# Reading an Antibody Interface on a TlpA-Family Disulfide Reductase

The target is the TlpA family protein disulfide reductase from Ottowia sp.

Target sequence: MLPSLSFSQHDIKTWRQSSSMPPLKATDLNGREWNLADLKGQSVLLNFWATWCAPCKEEMPTLQTLHELGEADLVLLTVNVRESMPHVQRYARSTGLTLPILPDPKGVIAKAWGIVVYPSTLLIDTTGTPRQIVTGAVDWSGSEALGWLRALRQPAR

Starting antibody, heavy and light variable domains: VH: QVQLQQPGAELVKPGASVKLSCKASGYTFTKYFMHWVKQRPGRGLEWIGRIYVGLDYTAYNEKFKSKATLTVDKPSSTAYMALSSLTSADSAVYYCARLAEFLAYLKEYWGQGTTLTVSS VL: QAVVTQESALTTSPGETVTLTCRSSTGADLPGVSVNWVQEKPDHLFTGLIGGTSNRIPGVPARFSGSLIGDKAALTITGGQTEDEAIYFCALRIPPLWVFGGGTKLTVL

Computed backbone of the complex, before any changes:
Amino acid sequence: MLPSLSFSQHDIKTWRQSSSMPPLKATDLNGREWNLADLKGQSVLLNFWATWCAPCKEEMPTLQTLHELGEADLVLLTVNVRESMPHVQRYARSTGLTLPILPDPKGVIAKAWGIVVYPSTLLIDTTGTPRQIVTGAVDWSGSEALGWLRALRQPAR
Amino acid sequence: QVQLQQPGAELVKPGASVKLSCKASGYTFTKYFMHWVKQRPGRGLEWIGRIYVGLDYTAYNEKFKSKATLTVDKPSSTAYMALSSLTSADSAVYYCARLAEFLAYLKEYWGQGTTLTVSS
Amino acid sequence: QAVVTQESALTTSPGETVTLTCRSSTGADLPGVSVNWVQEKPDHLFTGLIGGTSNRIPGVPARFSGSLIGDKAALTITGGQTEDEAIYFCALRIPPLWVFGGGTKLTVL
């Protein structure tokens, strides 16, 4: 039985950082290099997840769907936290995930971004500024999430 | 019971346009991609494009970007593919399909196909 | 754009194991790429077999399995049956794009 599309709980907050924003420069499972500083001009979703995290697995198909929509002005990056690369590669193949996955087997990226709840997703605007953090599972292919993404393309208030 | 119902045949003249239909039933139409696929004898299957029904988001095979337009009518649960500037190369069987995507969407359904004949 | 190649025809016998392959110019084994398999029987009857390279679609007989062999995707029919005579297509999924192969005609004698 597939669960219904009841994404029961998420919270969205203004992202605040008490220190300078951490850099992100990493290579995904496909060998593509990513540097967040190079993505200005596009909105970025930066998602943190793990294969043991049930709400992460609940939302991951919707992140894959969002990736498959092919929006030119959106970059979706996911950070797999504290799992070995062979494990994550097997998981992605067996589930059919093709979205970008950045391995973080020692949790260094997650720690630098202050991530303590999984899943967590940062909504980064076209100037490279994180505006919001979303915690908990979301239907990223749904109208609410797409409304958030459209708002990212507009100047900050 | 999931069904994708397509008309069996369409006959059109070169230079005209046609709008092929695909009526879906037995599932929540707006929560899935609908794909369109072309089949000519000896040429296998060609993926034309797909639409995420709930949001009308499309992607196309580059070969078909100027040929095909995908739309939906949500109230009637019907997907459409319009083909323009028809030539004999467009004569083919056209399928709509809900393809198996990834684990949470690992089911697949095909329409019976519409045979399009472009002839004067 | 990727080019997807399949054997044009294969012959097997009831009870034998046969493996169909699906080769991509970009490699079917690359991360971010997956392969679906679909069966076509007469009068345009399509049945999905495998999604995500190795996941058998619910209801598909256990004799069908998907895998990678080197840089190719493979559909293996273990203990083939006469009703398995059909055309088999693979489809490479590189979101948002899909590329189908030319199909393999499997004859079961």

No laboratory measurement lies behind these notes: the structures were modelled, and every statement that one design binds better or worse than another is a calculated prediction.

## Heavy CDR1 and light CDR3

The first mutant carried heavy Phe33Tyr, in CDR1 (residues are numbered sequentially along each chain). The starting complex could not be modelled reliably, so what Phe33 touched on the target was unknown. The mutant was predicted to bind worse than the starting antibody, which therefore remained the current lead. Its own pose was equally uncertain, so no new contacts can be described. Tyrosine keeps the aromatic ring but adds a polar hydroxyl, and one inference is that this spot preferred the purely nonpolar ring.

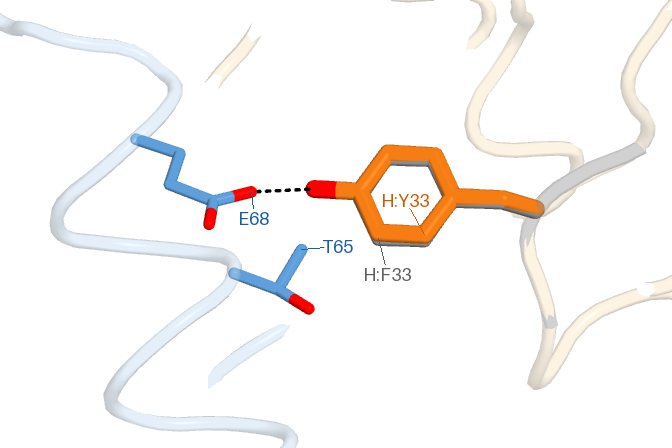
Heavy Phe33Tyr with target residues Thr65 and Glu68, the old binder laid onto the new pose; the old side chain is gray, the new one orange and the target's residues blue. Each close-up shows one of several predicted models, with close polar atoms joined by dashes; some don't hold up in repeat predictions, and the text doesn't count them.

The next change was light Arg93Tyr, in CDR3. Here too the lead offered no trustworthy view of what the arginine was doing. This mutant was also predicted to bind worse, and the change was dropped. Tyr93 could not be placed dependably against the target either. The swap trades a positive charge for a neutral aromatic ring, so the loss of that charge may have mattered, although no partner for it could be identified at this stage.

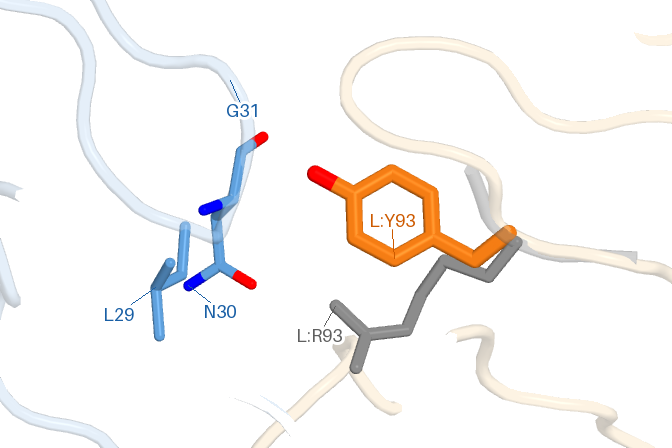
Light Arg93Tyr with target residues Leu29, Asn30 and Gly31, the old binder laid onto the new pose.

## Heavy CDR2

Heavy Tyr52Trp exchanged one aromatic residue for a larger one. The contacts of Tyr52 were still hidden by the uncertain model. Predicted binding was worse, and Tyr52 stayed in the current lead. With no reliable pose for Trp52, the cause is open. Tryptophan is bulkier and lacks tyrosine's hydroxyl, and either difference might have counted against it.

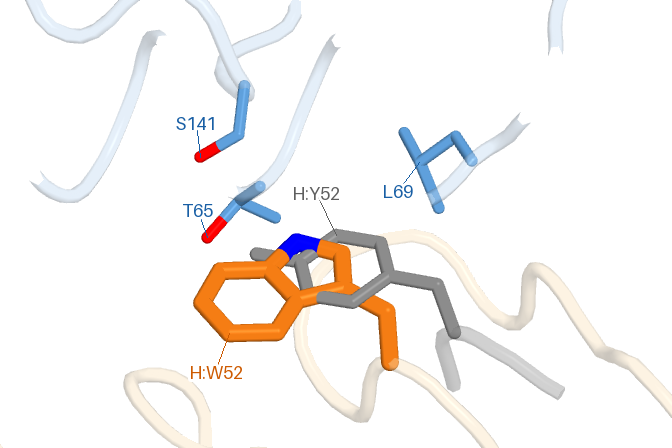
Heavy Tyr52Trp with target residues Thr65, Leu69 and Ser141.

Further along the same loop, heavy Tyr57Thr replaced a large aromatic side chain with a small polar one. Again, the old residue's contacts could not be read. The prediction was for worse binding than the current lead, so Tyr57 was kept. Thr57 had no dependable pose. Threonine retains a hydroxyl but gives up the ring, which suggests that the ring's surface was useful here.

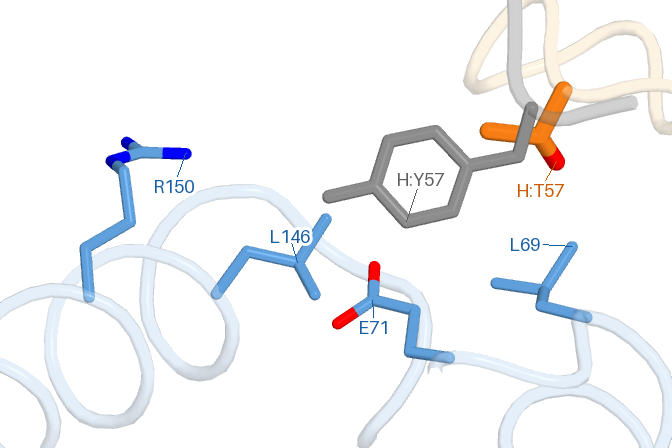
Heavy Tyr57Thr with target residues Leu69, Glu71, Leu146 and Arg150.

Heavy Gly54Lys put a long, positively charged side chain where there had been none. The role of Gly54 was as unclear as that of its neighbours. This mutant was predicted to bind better, and it became the current lead. Its model was clear enough to show Lys54 forming a salt bridge with the target's Asp139. Attraction between opposite charges is the likely reason for the gain.

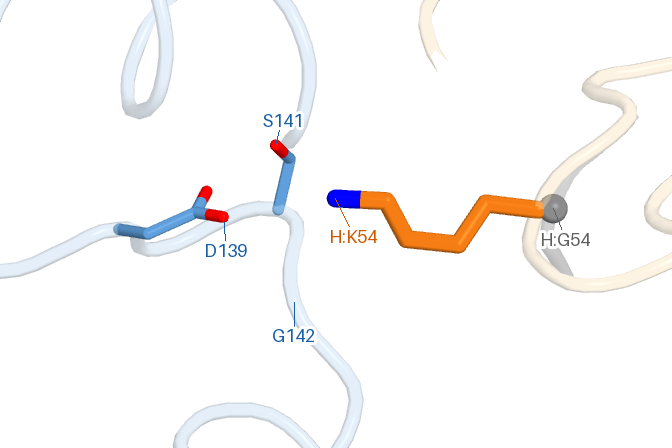
Heavy Gly54Lys with target residues Asp139, Ser141 and Gly142.

## Light CDR2

In the light chain, Gly52Arg also introduced a long, positive side chain. Gly52 had made no lasting contact with the target in the current lead. The mutant was predicted to bind much worse, and the lead was unchanged. Arg52 could not be positioned reliably. A plausible inference is that its bulk did not fit where a glycine had been, so a positive charge is not welcome everywhere on this binder.

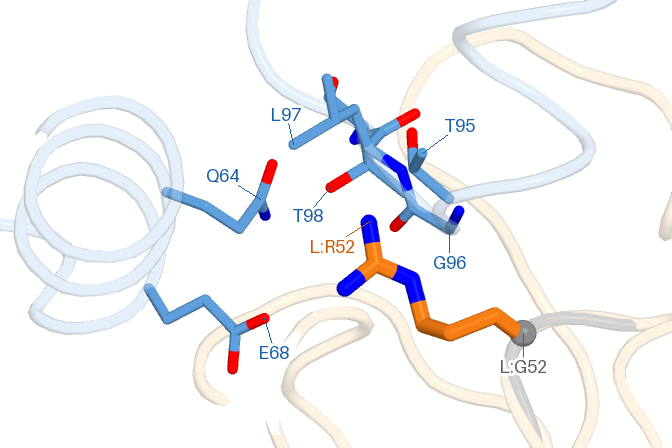
Light Gly52Arg with target residues Gln64, Glu68, Thr95, Gly96, Leu97 and Thr98, the variant laid onto the earlier design's pose.

Light Asn55Asp tested a negative charge in the same loop. Asn55 had only grazed the target's Arg93, Ser94 and Gly96. The predicted result was worse binding, so asparagine stayed. No dependable contacts could be assigned to Asp55. Simple charge matching would have favored an aspartate near Arg93, so the available contacts leave this outcome unexplained.

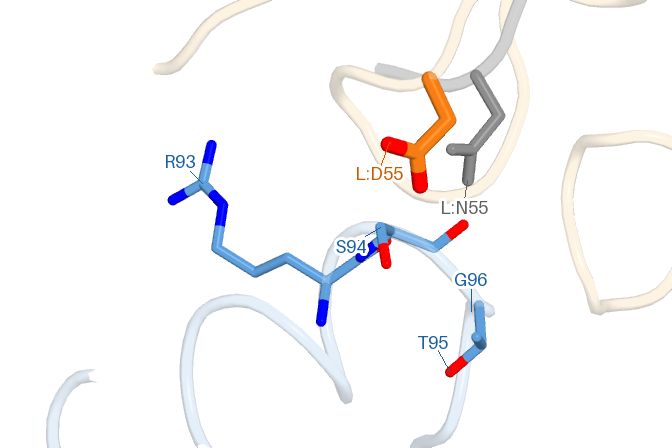
Light Asn55Asp with target residues Arg93, Ser94, Thr95 and Gly96.

## The CDR3 loops and heavy CDR2

Heavy Tyr105Ser, in CDR3, cut a large aromatic side chain down to a small polar one. In the current lead, Tyr105 had touched the target's Pro61 and Thr65 only lightly. Predicted binding was about the same, and the change was not carried forward. Ser105 made no stable contact. Since the tyrosine had contributed so little contact in this pose, there was probably little to lose.

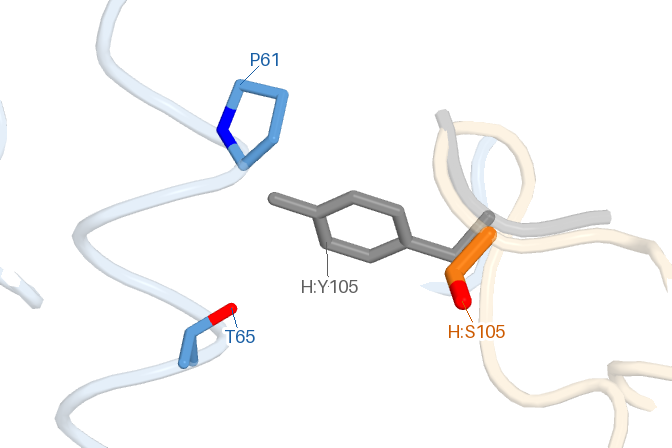
Heavy Tyr105Ser with target residues Pro61 and Thr65.

Light Pro96Asp placed a negative charge in the light chain's CDR3. Pro96 had lightly touched the target's Glu68 and Leu69. This mutant was predicted to bind much worse than the current lead, which kept its proline. The model gave no reliable position for Asp96. Repulsion between the new aspartate and the target's negatively charged Glu68 is a reasonable suspect.

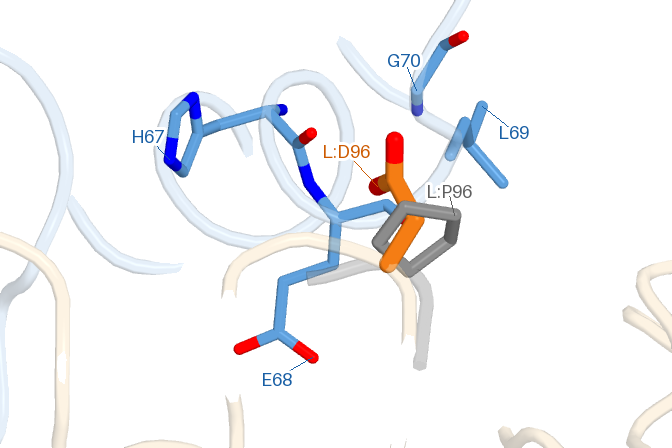
Light Pro96Asp with target residues His67, Glu68, Leu69 and Gly70, the variant laid onto the earlier design's pose.

Heavy Leu55Met was a conservative change, one nonpolar side chain for another. Leu55, next to Lys54 in CDR2, had rested against the target's Ser143 and Leu146. The mutant was predicted to bind worse, and leucine was retained. Met55 met the same two target residues, so the contacts do not explain the difference.

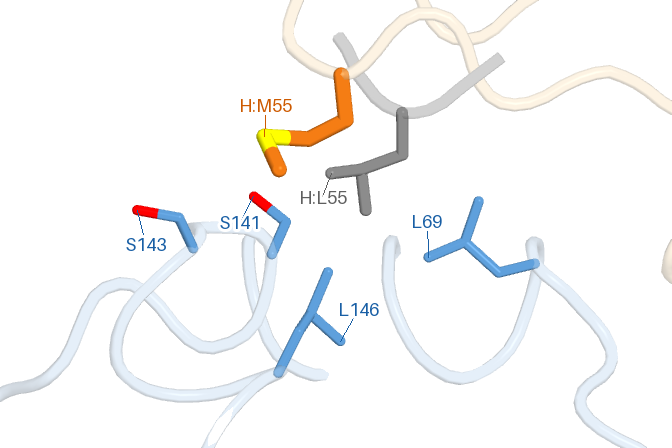
Heavy Leu55Met with target residues Leu69, Ser141, Ser143 and Leu146.

Heavy Glu101Pro removed a negative charge from CDR3. Glu101 had sat close to the target's Glu68, two like charges side by side. The change was predicted to make the antibody bind better, and this mutant became the current lead. Pro101 itself made no stable contact. Elsewhere, light Asn55 gained a hydrogen bond to the backbone of Arg93, while heavy Arg50, Phe102 and Leu103 lost contacts with Glu68, Gly96 and Thr95 respectively. Relief from the repulsion at Glu68 is the likeliest reason for the net gain.

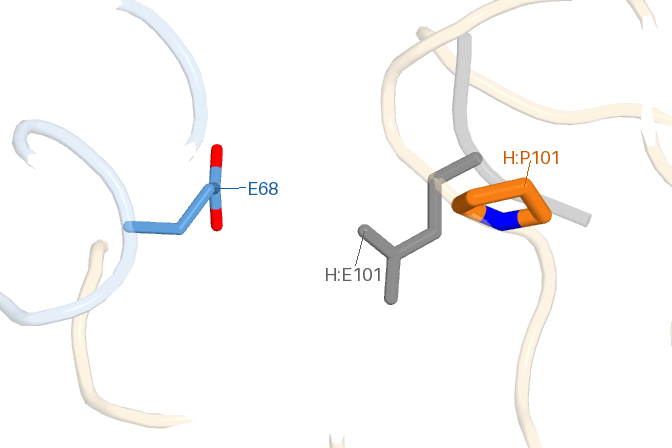
Heavy Glu101Pro with target residue Glu68.

Heavy Val53Pro introduced another proline, this time in CDR2. Val53 had no lasting contact with the target. The mutant was predicted to bind worse, and the change was discarded. Pro53 made no stable contact either. Around it, heavy Tyr105 gained contact with Thr95, but heavy Tyr57 came away from Glu71 and light Asn55 lost its hydrogen bond to the backbone of Arg93. Those losses may account for the result; nothing at position 53 itself does.

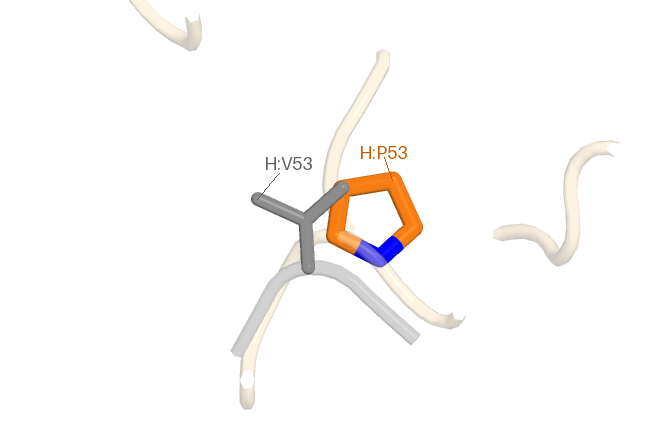
Heavy Val53Pro, with no target residue close enough to be drawn.

Light Pro95Thr swapped a nonpolar residue for a polar one. Pro95 had lain against the target's His67 and Glu68. Binding was predicted to be worse, so the current lead kept Pro95. Yet Thr95 held both contacts and added a hydrogen bond to Thr98. Heavy Arg50, Phe102 and Leu103 also gained contacts, with Glu68, Pro61 and Thr95 in turn, while light Pro96 lost its contact with Gly70. On balance the contacts do not explain this outcome, a reminder that extra hydrogen bonds do not guarantee a better prediction.

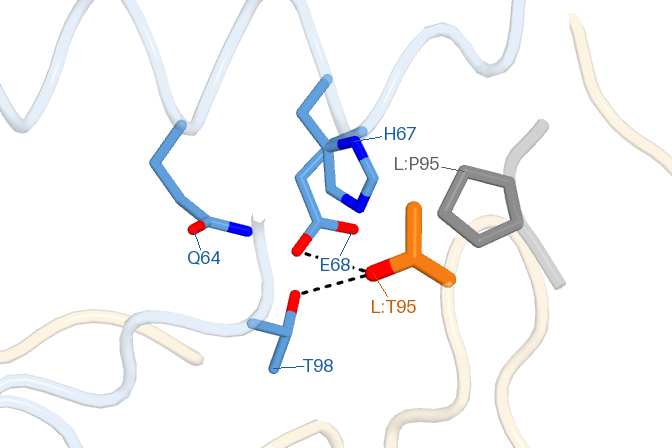
Light Pro95Thr with target residues Gln64, His67, Glu68 and Thr98.

Heavy Phe102Arg replaced an aromatic side chain in CDR3 with a positively charged one. Phe102 had pressed against the target's Gln64 and Glu68. The mutant was predicted to bind much worse, and phenylalanine remained. Arg102 had no dependable pose. A positive charge near Glu68 might look attractive, but the result suggests that the lost aromatic surface mattered more.

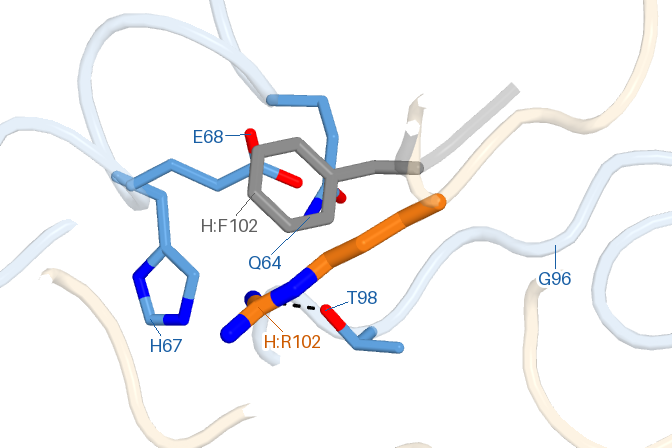
Heavy Phe102Arg with target residues Gln64, His67, Glu68, Gly96 and Thr98.

## Heavy CDR3 and light CDR1

The next mutant carried two changes at once: heavy Leu99Gln, in CDR3, and light Ala28Val, in CDR1. Neither old residue had made lasting contact with the target. Together they were predicted to bind better, and both entered the current lead. Gln99 formed a hydrogen bond to the target's Glu68, whereas Val28 still made no stable contact. Heavy Pro101 now met Thr65, and heavy Phe102 moved from Glu68 to Pro61. The new polar contact at Glu68 is a plausible source of the gain, but the two changes were never separated, so neither can claim it.

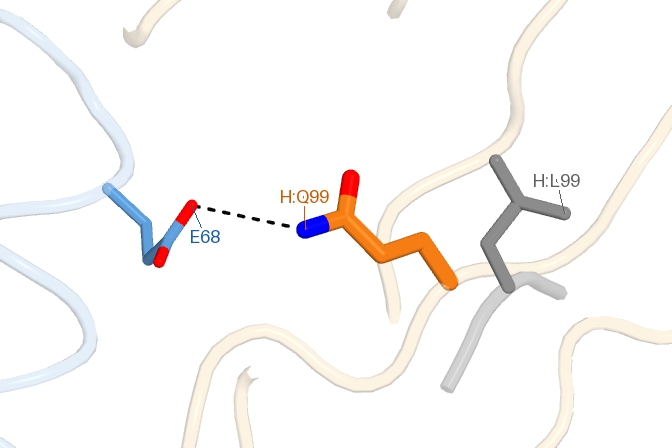
Heavy Leu99Gln with target residue Glu68.

Heavy Tyr105Gly returned to a position tried earlier, now removing the side chain almost entirely. In this lead, Tyr105 lightly touched the target's Ser94 and Gly96. The mutant was predicted to bind worse, and tyrosine was kept. Gly105 made no stable contact. Loss of the ring cannot be the whole story, because serine had also removed it with no predicted change. That earlier test was made in a different lead, however, so the value of Tyr105 may depend on its surroundings.

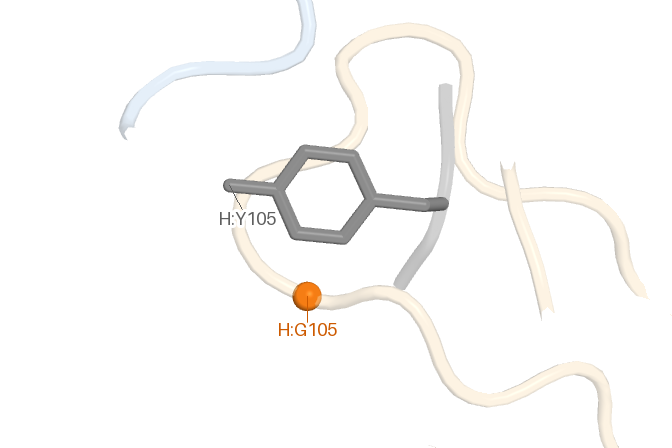
Heavy Tyr105Gly, the old binder laid onto the new pose, with no target residue close enough to be drawn.

Beside it, heavy Ala104Gly trimmed a small side chain to the smallest possible. Ala104 had brushed the target's Gly96 and Thr98. This mutant was predicted to bind better and became the current lead. Gly104 still made only light contact, now reaching Gln64 and Glu68 as well, while heavy Arg50 lost its hydrogen bond to the backbone of Leu69. Glycine's smaller size may have allowed a closer fit, but the contacts offer only weak support for that.

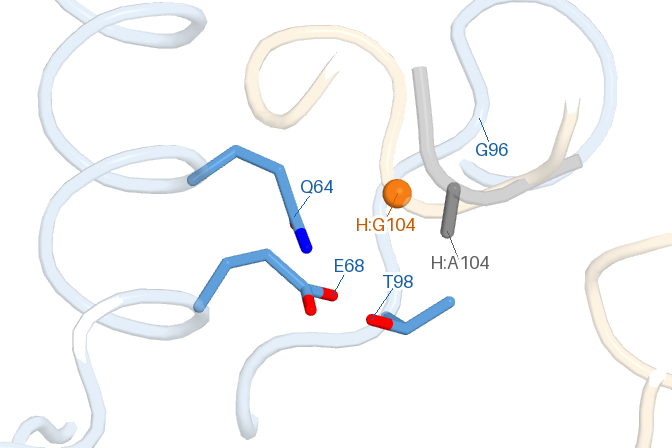
Heavy Ala104Gly with target residues Gln64, Glu68, Gly96 and Thr98.

## The complete interface

That last mutant was the best design overall, predicted to bind far better than the starting antibody. It combined heavy Gly54Lys, Leu99Gln, Glu101Pro and Ala104Gly with light Ala28Val.

Best design, heavy and light variable domains: VH: QVQLQQPGAELVKPGASVKLSCKASGYTFTKYFMHWVKQRPGRGLEWIGRIYVKLDYTAYNEKFKSKATLTVDKPSSTAYMALSSLTSADSAVYYCARQAPFLGYLKEYWGQGTTLTVSS VL: QAVVTQESALTTSPGETVTLTCRSSTGVDLPGVSVNWVQEKPDHLFTGLIGGTSNRIPGVPARFSGSLIGDKAALTITGGQTEDEAIYFCALRIPPLWVFGGGTKLTVL

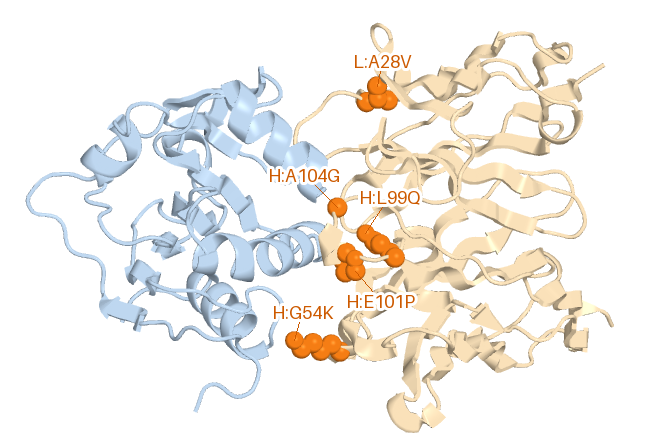
The whole final complex, with the target in pale blue, the binder in pale orange and the side chains that differ from the start as orange spheres.

## What this target wants from a binder

The predictions favor a mostly nonpolar and aromatic surface, with a few well-placed polar or charged groups. In the final model, heavy Phe33 lay against the target's Thr65, Glu68 and Leu69, and heavy Phe102 met Pro61 with its side chain and Thr65 through a backbone hydrogen bond. Both positions favored phenylalanine: tyrosine was predicted to be worse at 33, and arginine much worse at 102.

Heavy CDR2 should keep its tyrosines. Tyr52 contacted Leu69 and Ser141, while Tyr57 reached Leu69, Glu71 and Leu146; each also formed a hydrogen bond, to Ser141 and Glu71 respectively. Between them, Leu55 was favored over methionine and Val53 over proline. Lysine at 54 suits Asp139.

Charge needs the most care around the target's Glu68. Light Arg93 formed a salt bridge with it in the final model, which fits the poorer prediction for tyrosine there. Negative charge nearby is best avoided: removing heavy Glu101 was predicted to help, and adding light Asp96 to hurt badly. Glutamine at heavy 99 also reached Glu68, though its benefit remains tied to the accompanying light Ala28Val.

In the light chain, the predictions favor proline at both 95 and 96, glycine at 52 and asparagine at 55. In heavy CDR3, glycine at 104 was favored over alanine, for reasons that remain uncertain. Tyr105 is the safer choice at its position, but the evidence is mixed: serine made no predicted difference in one lead, and glycine was worse in another.